Client: The target is 6-O-methylguanine-DNA methyltransferase from Geotrichum candidum: MVSDEAAQHYQLIYAAVRAVPAGRVTTYGRIAALTGRPRNARQVGYALKHLPRAEATTTTHFSTANVPWWRIIGSGGIVSMREAVADRDRQVEALQAEGVEVNGYKVDMRQYEWVLSQAQEEAVIDRLVSLE

The starting minibinder is: MDELFRAMAEALDAEDIEDFYREFEAARERRRREGGRSEALQRRISRLRKRFKVYLSLFLRLRGESMSPAEFDAVFDALLAA

Here is the predicted structure of the unmutated complex.
Amino acid sequence: MVSDEAAQHYQLIYAAVRAVPAGRVTTYGRIAALTGRPRNARQVGYALKHLPRAEATTTTHFSTANVPWWRIIGSGGIVSMREAVADRDRQVEALQAEGVEVNGYKVDMRQYEWVLSQAQEEAVIDRLVSLE
Amino acid sequence: MDELFRAMAEALDAEDIEDFYREFEAARERRRREGGRSEALQRRISRLRKRFKVYLSLFLRLRGESMSPAEFDAVFDALLAA
Repeated sequence: MVSDEAAQHYQLIYAAVRAVPAGRVTTYGRIAALTGRPRNARQVGYALKHLPRAEATTTTHFSTANVPWWRIIGSGGIVSMREAVADRDRQVEALQAEGVEVNGYKVDMRQYEWVLSQAQEEAVIDRLVSLE
Repeated sequence: MDELFRAMAEALDAEDIEDFYREFEAARERRRREGGRSEALQRRISRLRKRFKVYLSLFLRLRGESMSPAEFDAVFDALLAA
């Protein structure tokens, strides 16, 4: 299986986003760090913008059906239109459906941010590198 | 630069790999001098290990290959000890 470097990196980003639990959020920068390129938060946003829309016929591809893109928000808890898969209101609705409070397009990161120990981070990395 | 890192730089973003290698080499040299007992150094090595596993994973996927997490750790440890 041969594909270009960017496509393989997108697969890691999508897999990392899938690791975020329901009812929790994280930032583009945090996903960038988990996928080995901590300074490339913009690339995470770009990968999510290009996330394929759901297709009923494929089970091996990441798409809006199986990647919880709404759990990824800006630093400071900001739900941003930039780099969004869908408009702000759809993202807010998806977060609210999981019990995340959103006030004025802002999430209280002290309450809702997904925080990983070093051991939890290692476990996520091990799952990412096992991805086929 | 080690043969593996050179190969990875050719297949992946060369700037990212070269920056990583520079940081890795600095940590390896510090470990040789200090014997590896510093908590700060161990935390730095842990972060480098995580990044290395991701880079090596990407490299292998481009070649149609794979490794277990334990095998990634073994490769990193061998490079660190060299």

Consultant: All structures and binding effects here are computed, not measured.

Client: What does V54I do? The binder's V54, in helix 3, rests against target T35 and I125.

Consultant: Predicted binding is stronger, and this becomes the working design. Isoleucine keeps both contacts and adds target L12 and L128, so its extra carbon probably fills a hydrophobic pocket better.

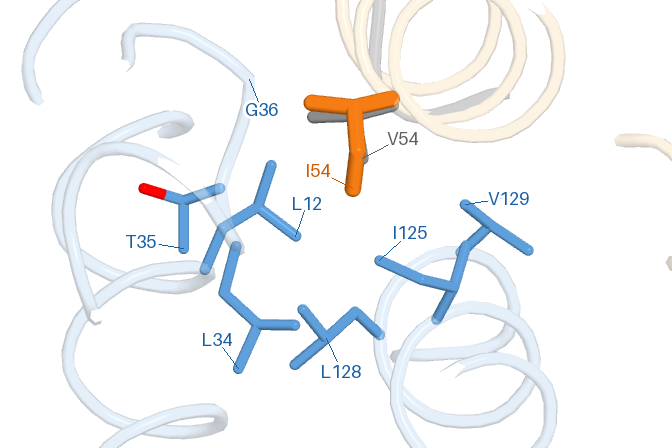
V54I near target L12, T35, I125 and L128, with the old side chain gray, the new orange and target residues blue. In every panel, a dashed line is a polar contact in that particular model; the text goes by what most predictions agree on, which may be fewer bonds.

Client: And L58N? In the same helix, L58 lies against target Q8 and L12.

Consultant: Predicted binding is much weaker. Asparagine only grazes those residues, and is probably too short to cover that surface.

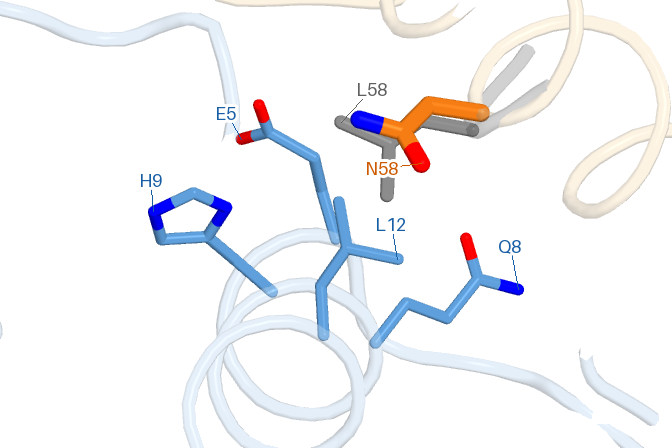
L58N beside target Q8 and L12.

Client: What about F20L with I54V? F20, in helix 2, has no lasting target contact, while I54 occupies the pocket.

Consultant: The pair gives far weaker predicted binding. L20 makes no steady contact either, and valine keeps only target T35. An underfilled pocket is plausible, though F20L may contribute.

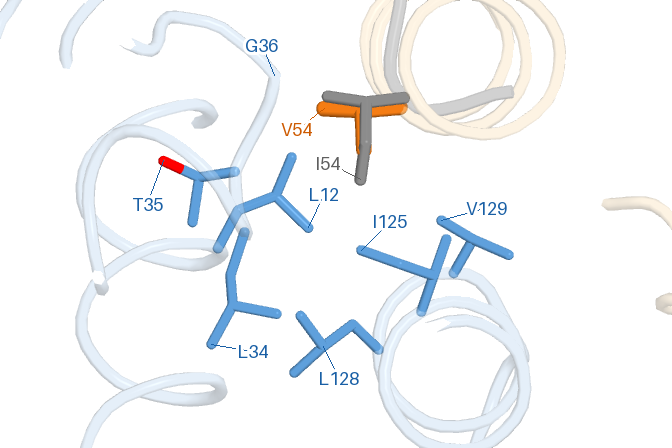
I54V among target L12, T35, I125 and L128.

Client: Suppose I54V comes with E23D, at another helix 2 position without steady contact?

Consultant: Binding is predicted to be much weaker. D23 stays unengaged, and valine loses target L12 and L128. Suspicion falls on the shared substitution.

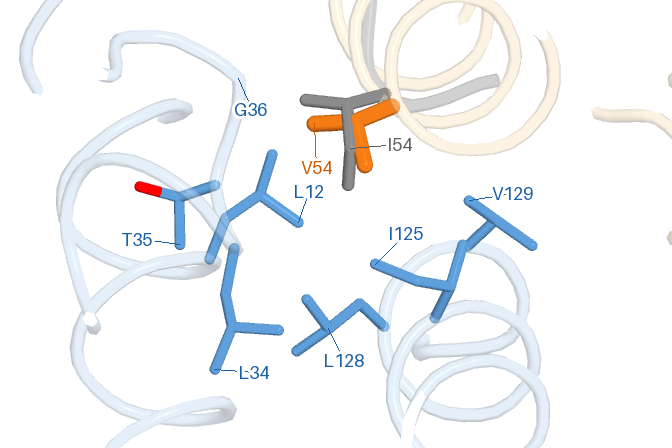
I54V with target T35, I125 and their neighbors.

Client: How about E23H with I54Y, at that same idle position and pocket?

Consultant: Predicted binding is far weaker, with no reliable placement of the binder. Tyrosine may be too bulky, but its effect cannot be separated from histidine's.

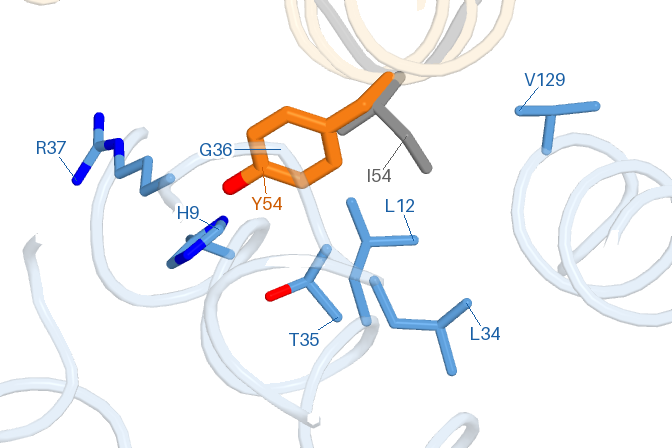
I54Y laid onto the earlier pose, near target L12, T35 and V129.

Client: What of D16Q with L62Y? D16, in helix 2, forms a salt bridge with target R37, and L62, in helix 3, touches target D4 and E5.

Consultant: This mutant has much weaker predicted binding and an uncertain pose. Either the lost charge or the larger ring could be responsible.

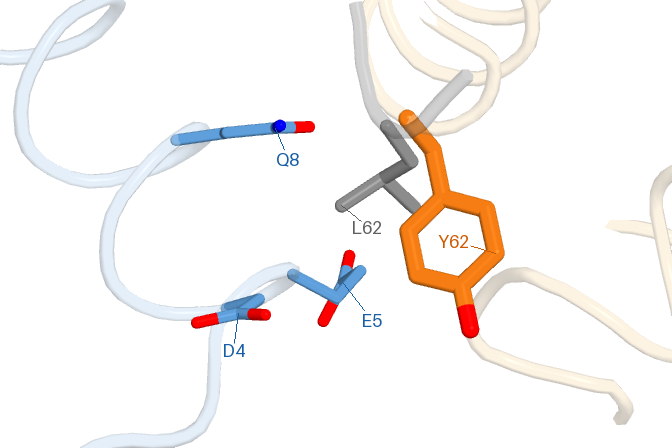
L62Y beside target D4, E5 and Q8.

Client: And D19T with R61M? D19, in helix 2, currently lacks steady contact. R61, in helix 3, touches target Q8 and L131 and hydrogen-bonds to the backbone of L128 and L131.

Consultant: Far weaker binding is predicted, and no dependable pose emerges. Methionine cannot donate those hydrogen bonds, a possible cause, though D19T comes along too.

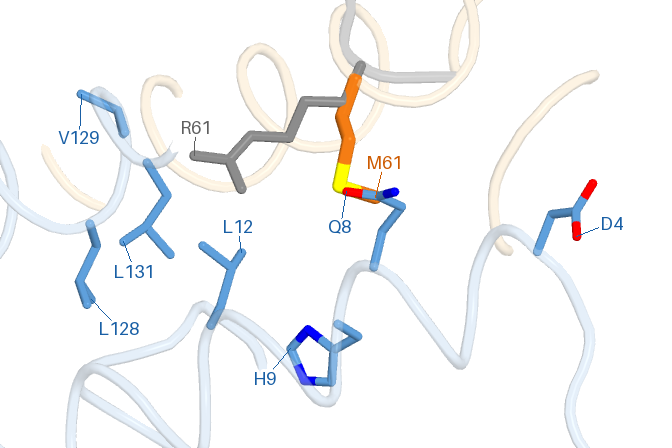
R61M laid onto the earlier pose, near target Q8, L128 and L131.

Client: What if R61Y and L62H replace that arginine and the leucine touching target D4 and E5?

Consultant: Predicted binding is much weaker, and the binder shifts. Y61 now meets target A7, Y10, Y14 and T60, while H62 meets Y14, P52 and T59. The two rings together apparently fit the original site poorly.

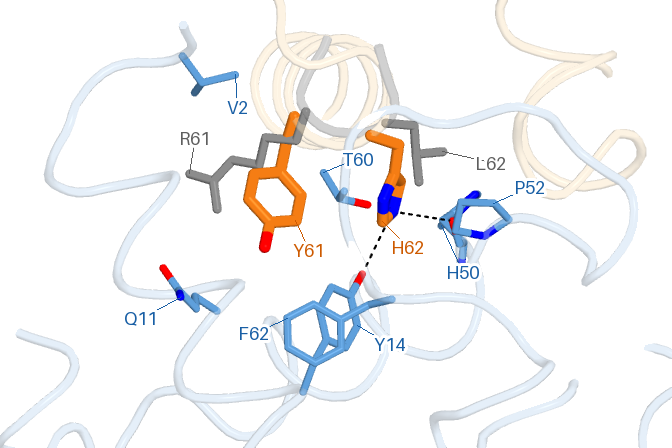
R61Y and L62H, with the old binder laid onto the new pose, near target Y14, P52 and T60.

Client: How do Y55H and S57N fare? Both are in helix 3, where Y55 hydrogen-bonds to the backbone of target G36 and S57 touches target V129.

Consultant: Predicted binding is weaker. Histidine only brushes G36, while asparagine keeps V129. The binder's L58 loses target L12, and R61 loses its bond to L128, so the helix may sit less snugly.

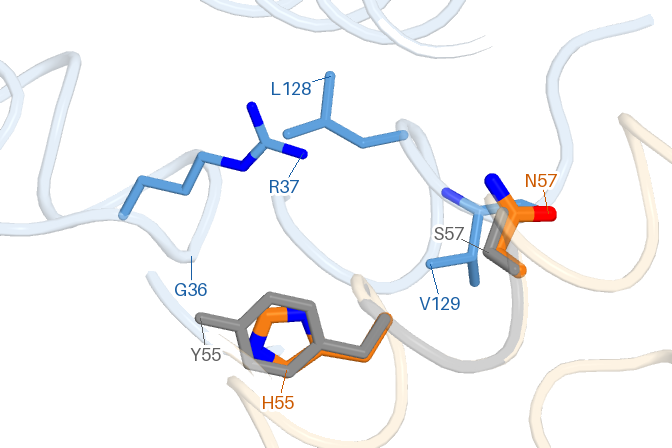
Y55H and S57N near target G36 and V129.

Client: And D19H with F72N? D19 has no steady partner, and F72, in helix 4, leans on target V129.

Consultant: They make predicted binding far weaker, leaving the pose unresolved. Small, polar asparagine may be a poor partner for valine, but histidine could share the blame.

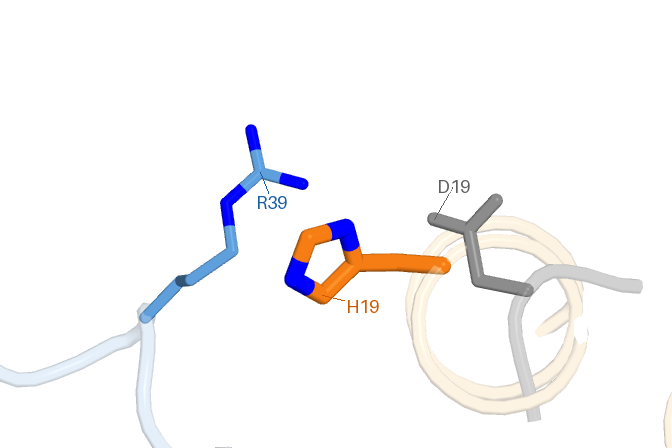
D19H beside target R39.

Client: What about K50V with S57W? K50, in helix 3, touches target I125 and forms a salt bridge with E121, while S57 touches V129.

Consultant: Predicted binding comes out much weaker. Valine retains only I125. Tryptophan adds target L12, but R61 loses its bond to L128. Short reach at 50 or crowding at 57 could explain it.

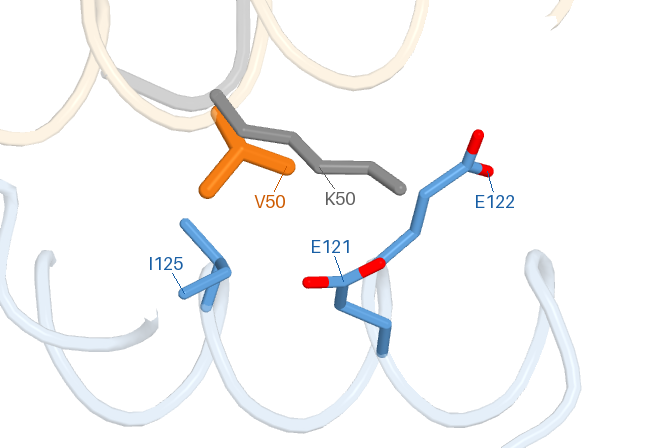
K50V near target E121, E122 and I125.

Client: Then L58Q with F72M? The leucine covers target Q8 and L12, and the phenylalanine contacts V129.

Consultant: Predicted binding is stronger, and both enter the working design. Q58 hydrogen-bonds to target R37, and M72 keeps V129, which the binder's I54 and P69 now touch too. Glutamine may reach partners that asparagine cannot, while methionine stays hydrophobic, but neither earns the credit alone.

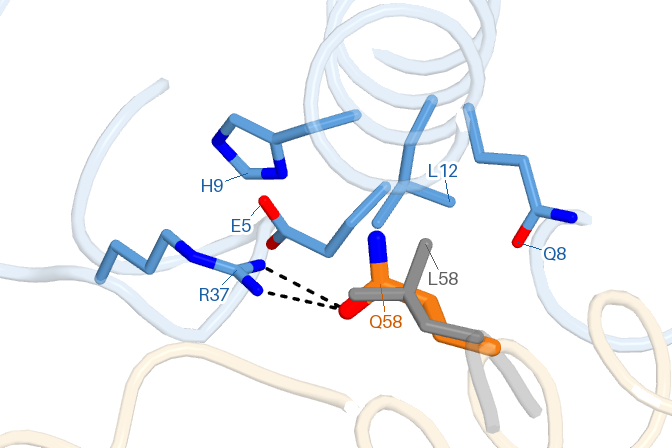
L58Q near target Q8, L12 and R37.

Client: What does I54V do by itself? I54 now touches target L12, I125, L128 and V129.

Consultant: Alone, it makes predicted binding far weaker. Valine contacts target T35, G36 and I125 but loses the other three. This isolates position 54 and supports the idea that valine underfills the pocket.

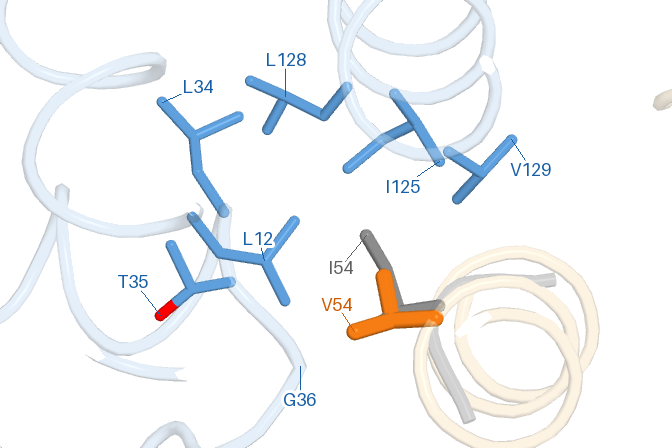
I54V among target L12, I125, L128 and V129.

Client: And D13P with K50M? D13, in a loop, grazes target E5 and R37. K50 lies along target E121, E122 and I125, with its salt bridge to E121.

Consultant: Stronger binding is predicted, so both carry forward. Proline settles against E5 and R37, and methionine keeps all three neighbors without the salt bridge. Proline may steady the loop, and length may matter more than charge at 50, though their shares are unknown.

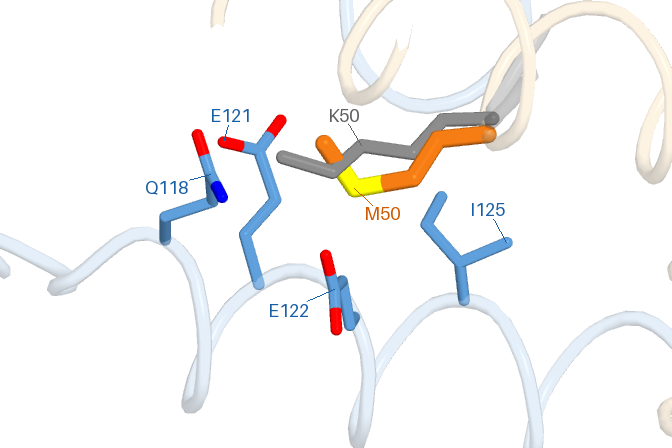
K50M beside target E121, E122 and I125.

Client: What about P13R with R61W? P13 touches target E5 and R37. R61 touches target Q8 and bonds to the backbone of L128, V129 and L131.

Consultant: The prediction is weaker binding. R13 finds no lasting partner, and tryptophan touches target D4 and Q8 without those hydrogen bonds. Either loss could matter.

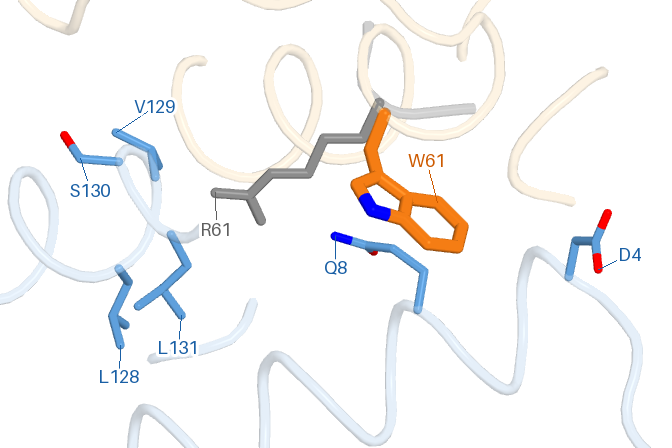
R61W near target D4, Q8, L128 and L131.

Client: And A11I with D19S? A11, in helix 1, skims target E5, and D19 now forms a salt bridge with target R39.

Consultant: Predicted binding is much weaker, with no trustworthy pose. Serine gives up the charge and isoleucine adds bulk, but the cause remains open.

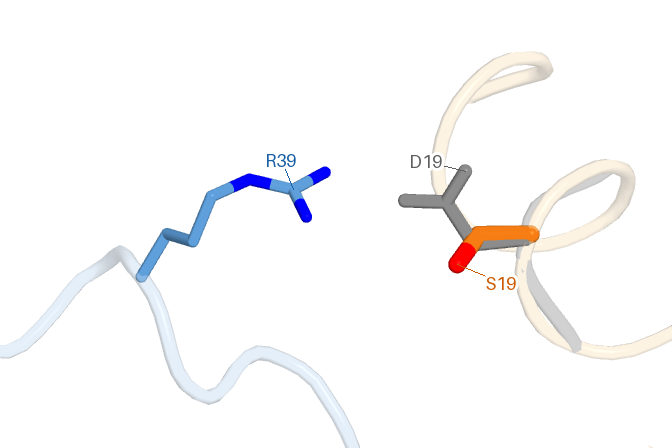
D19S laid onto the earlier pose, beside target R39.

Client: What about D19E with Y55T? D19 has that salt bridge, and Y55 touches target G36 and bonds to its backbone.

Consultant: Predicted binding is stronger, and both join the working design. E19 rests against R39 without a salt bridge, and threonine hardly reaches G36. The binder's R51 takes over the G36 hydrogen bond and touches target P38, perhaps using room that tyrosine vacated. Neither substitution is isolated.

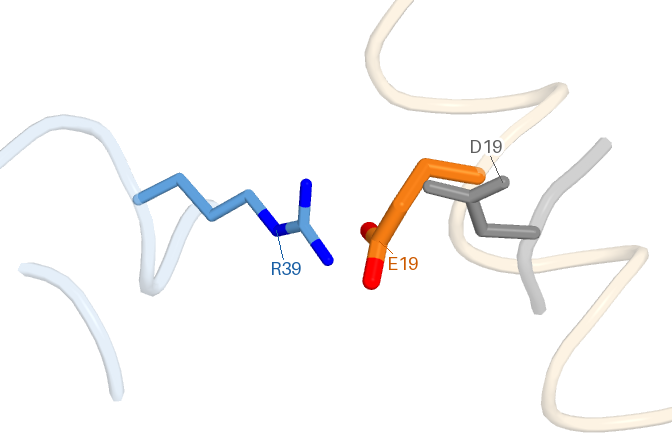
D19E beside target R39.

Client: Which design is best overall?

Consultant: The one carrying D13P, D19E, K50M, V54I, Y55T, L58Q and F72M. Its interface is confidently modelled, and its predicted binding is far stronger than at the start: MDELFRAMAEALPAEDIEEFYREFEAARERRRREGGRSEALQRRISRLRMRFKITLSQFLRLRGESMSPAEMDAVFDALLAA

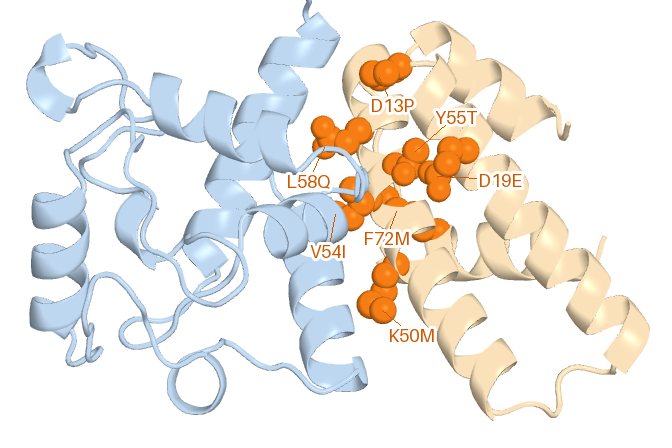
The final complex, with the target pale blue, the binder pale orange and changed side chains as orange spheres.

Client: So what does this target want from a binder?

Consultant: The predictions favor a helix 3 anchored by isoleucine at 54, against target L12, T35, I125, L128 and V129. They favor glutamine over asparagine at 58, where it ends up hydrogen-bonding to target Q8.

The remaining preferences come from paired substitutions and are less certain. They point to a long side chain at 50 along target E121 and I125, arginine at 61 and leucine at 62 beside target Q8, and small serine at 57 and hydrophobic methionine at 72 against target V129. Facing the target's G36 to R39 loop, they favor proline at 13, acids at 16 and 19, and threonine at 55 with R51 reaching G36.

Above all, the predictions argue against valine at 54 and asparagine at 58. More tentatively, they discourage large rings at 54, 57, 61 and 62, and removing the acid at 16 or 19.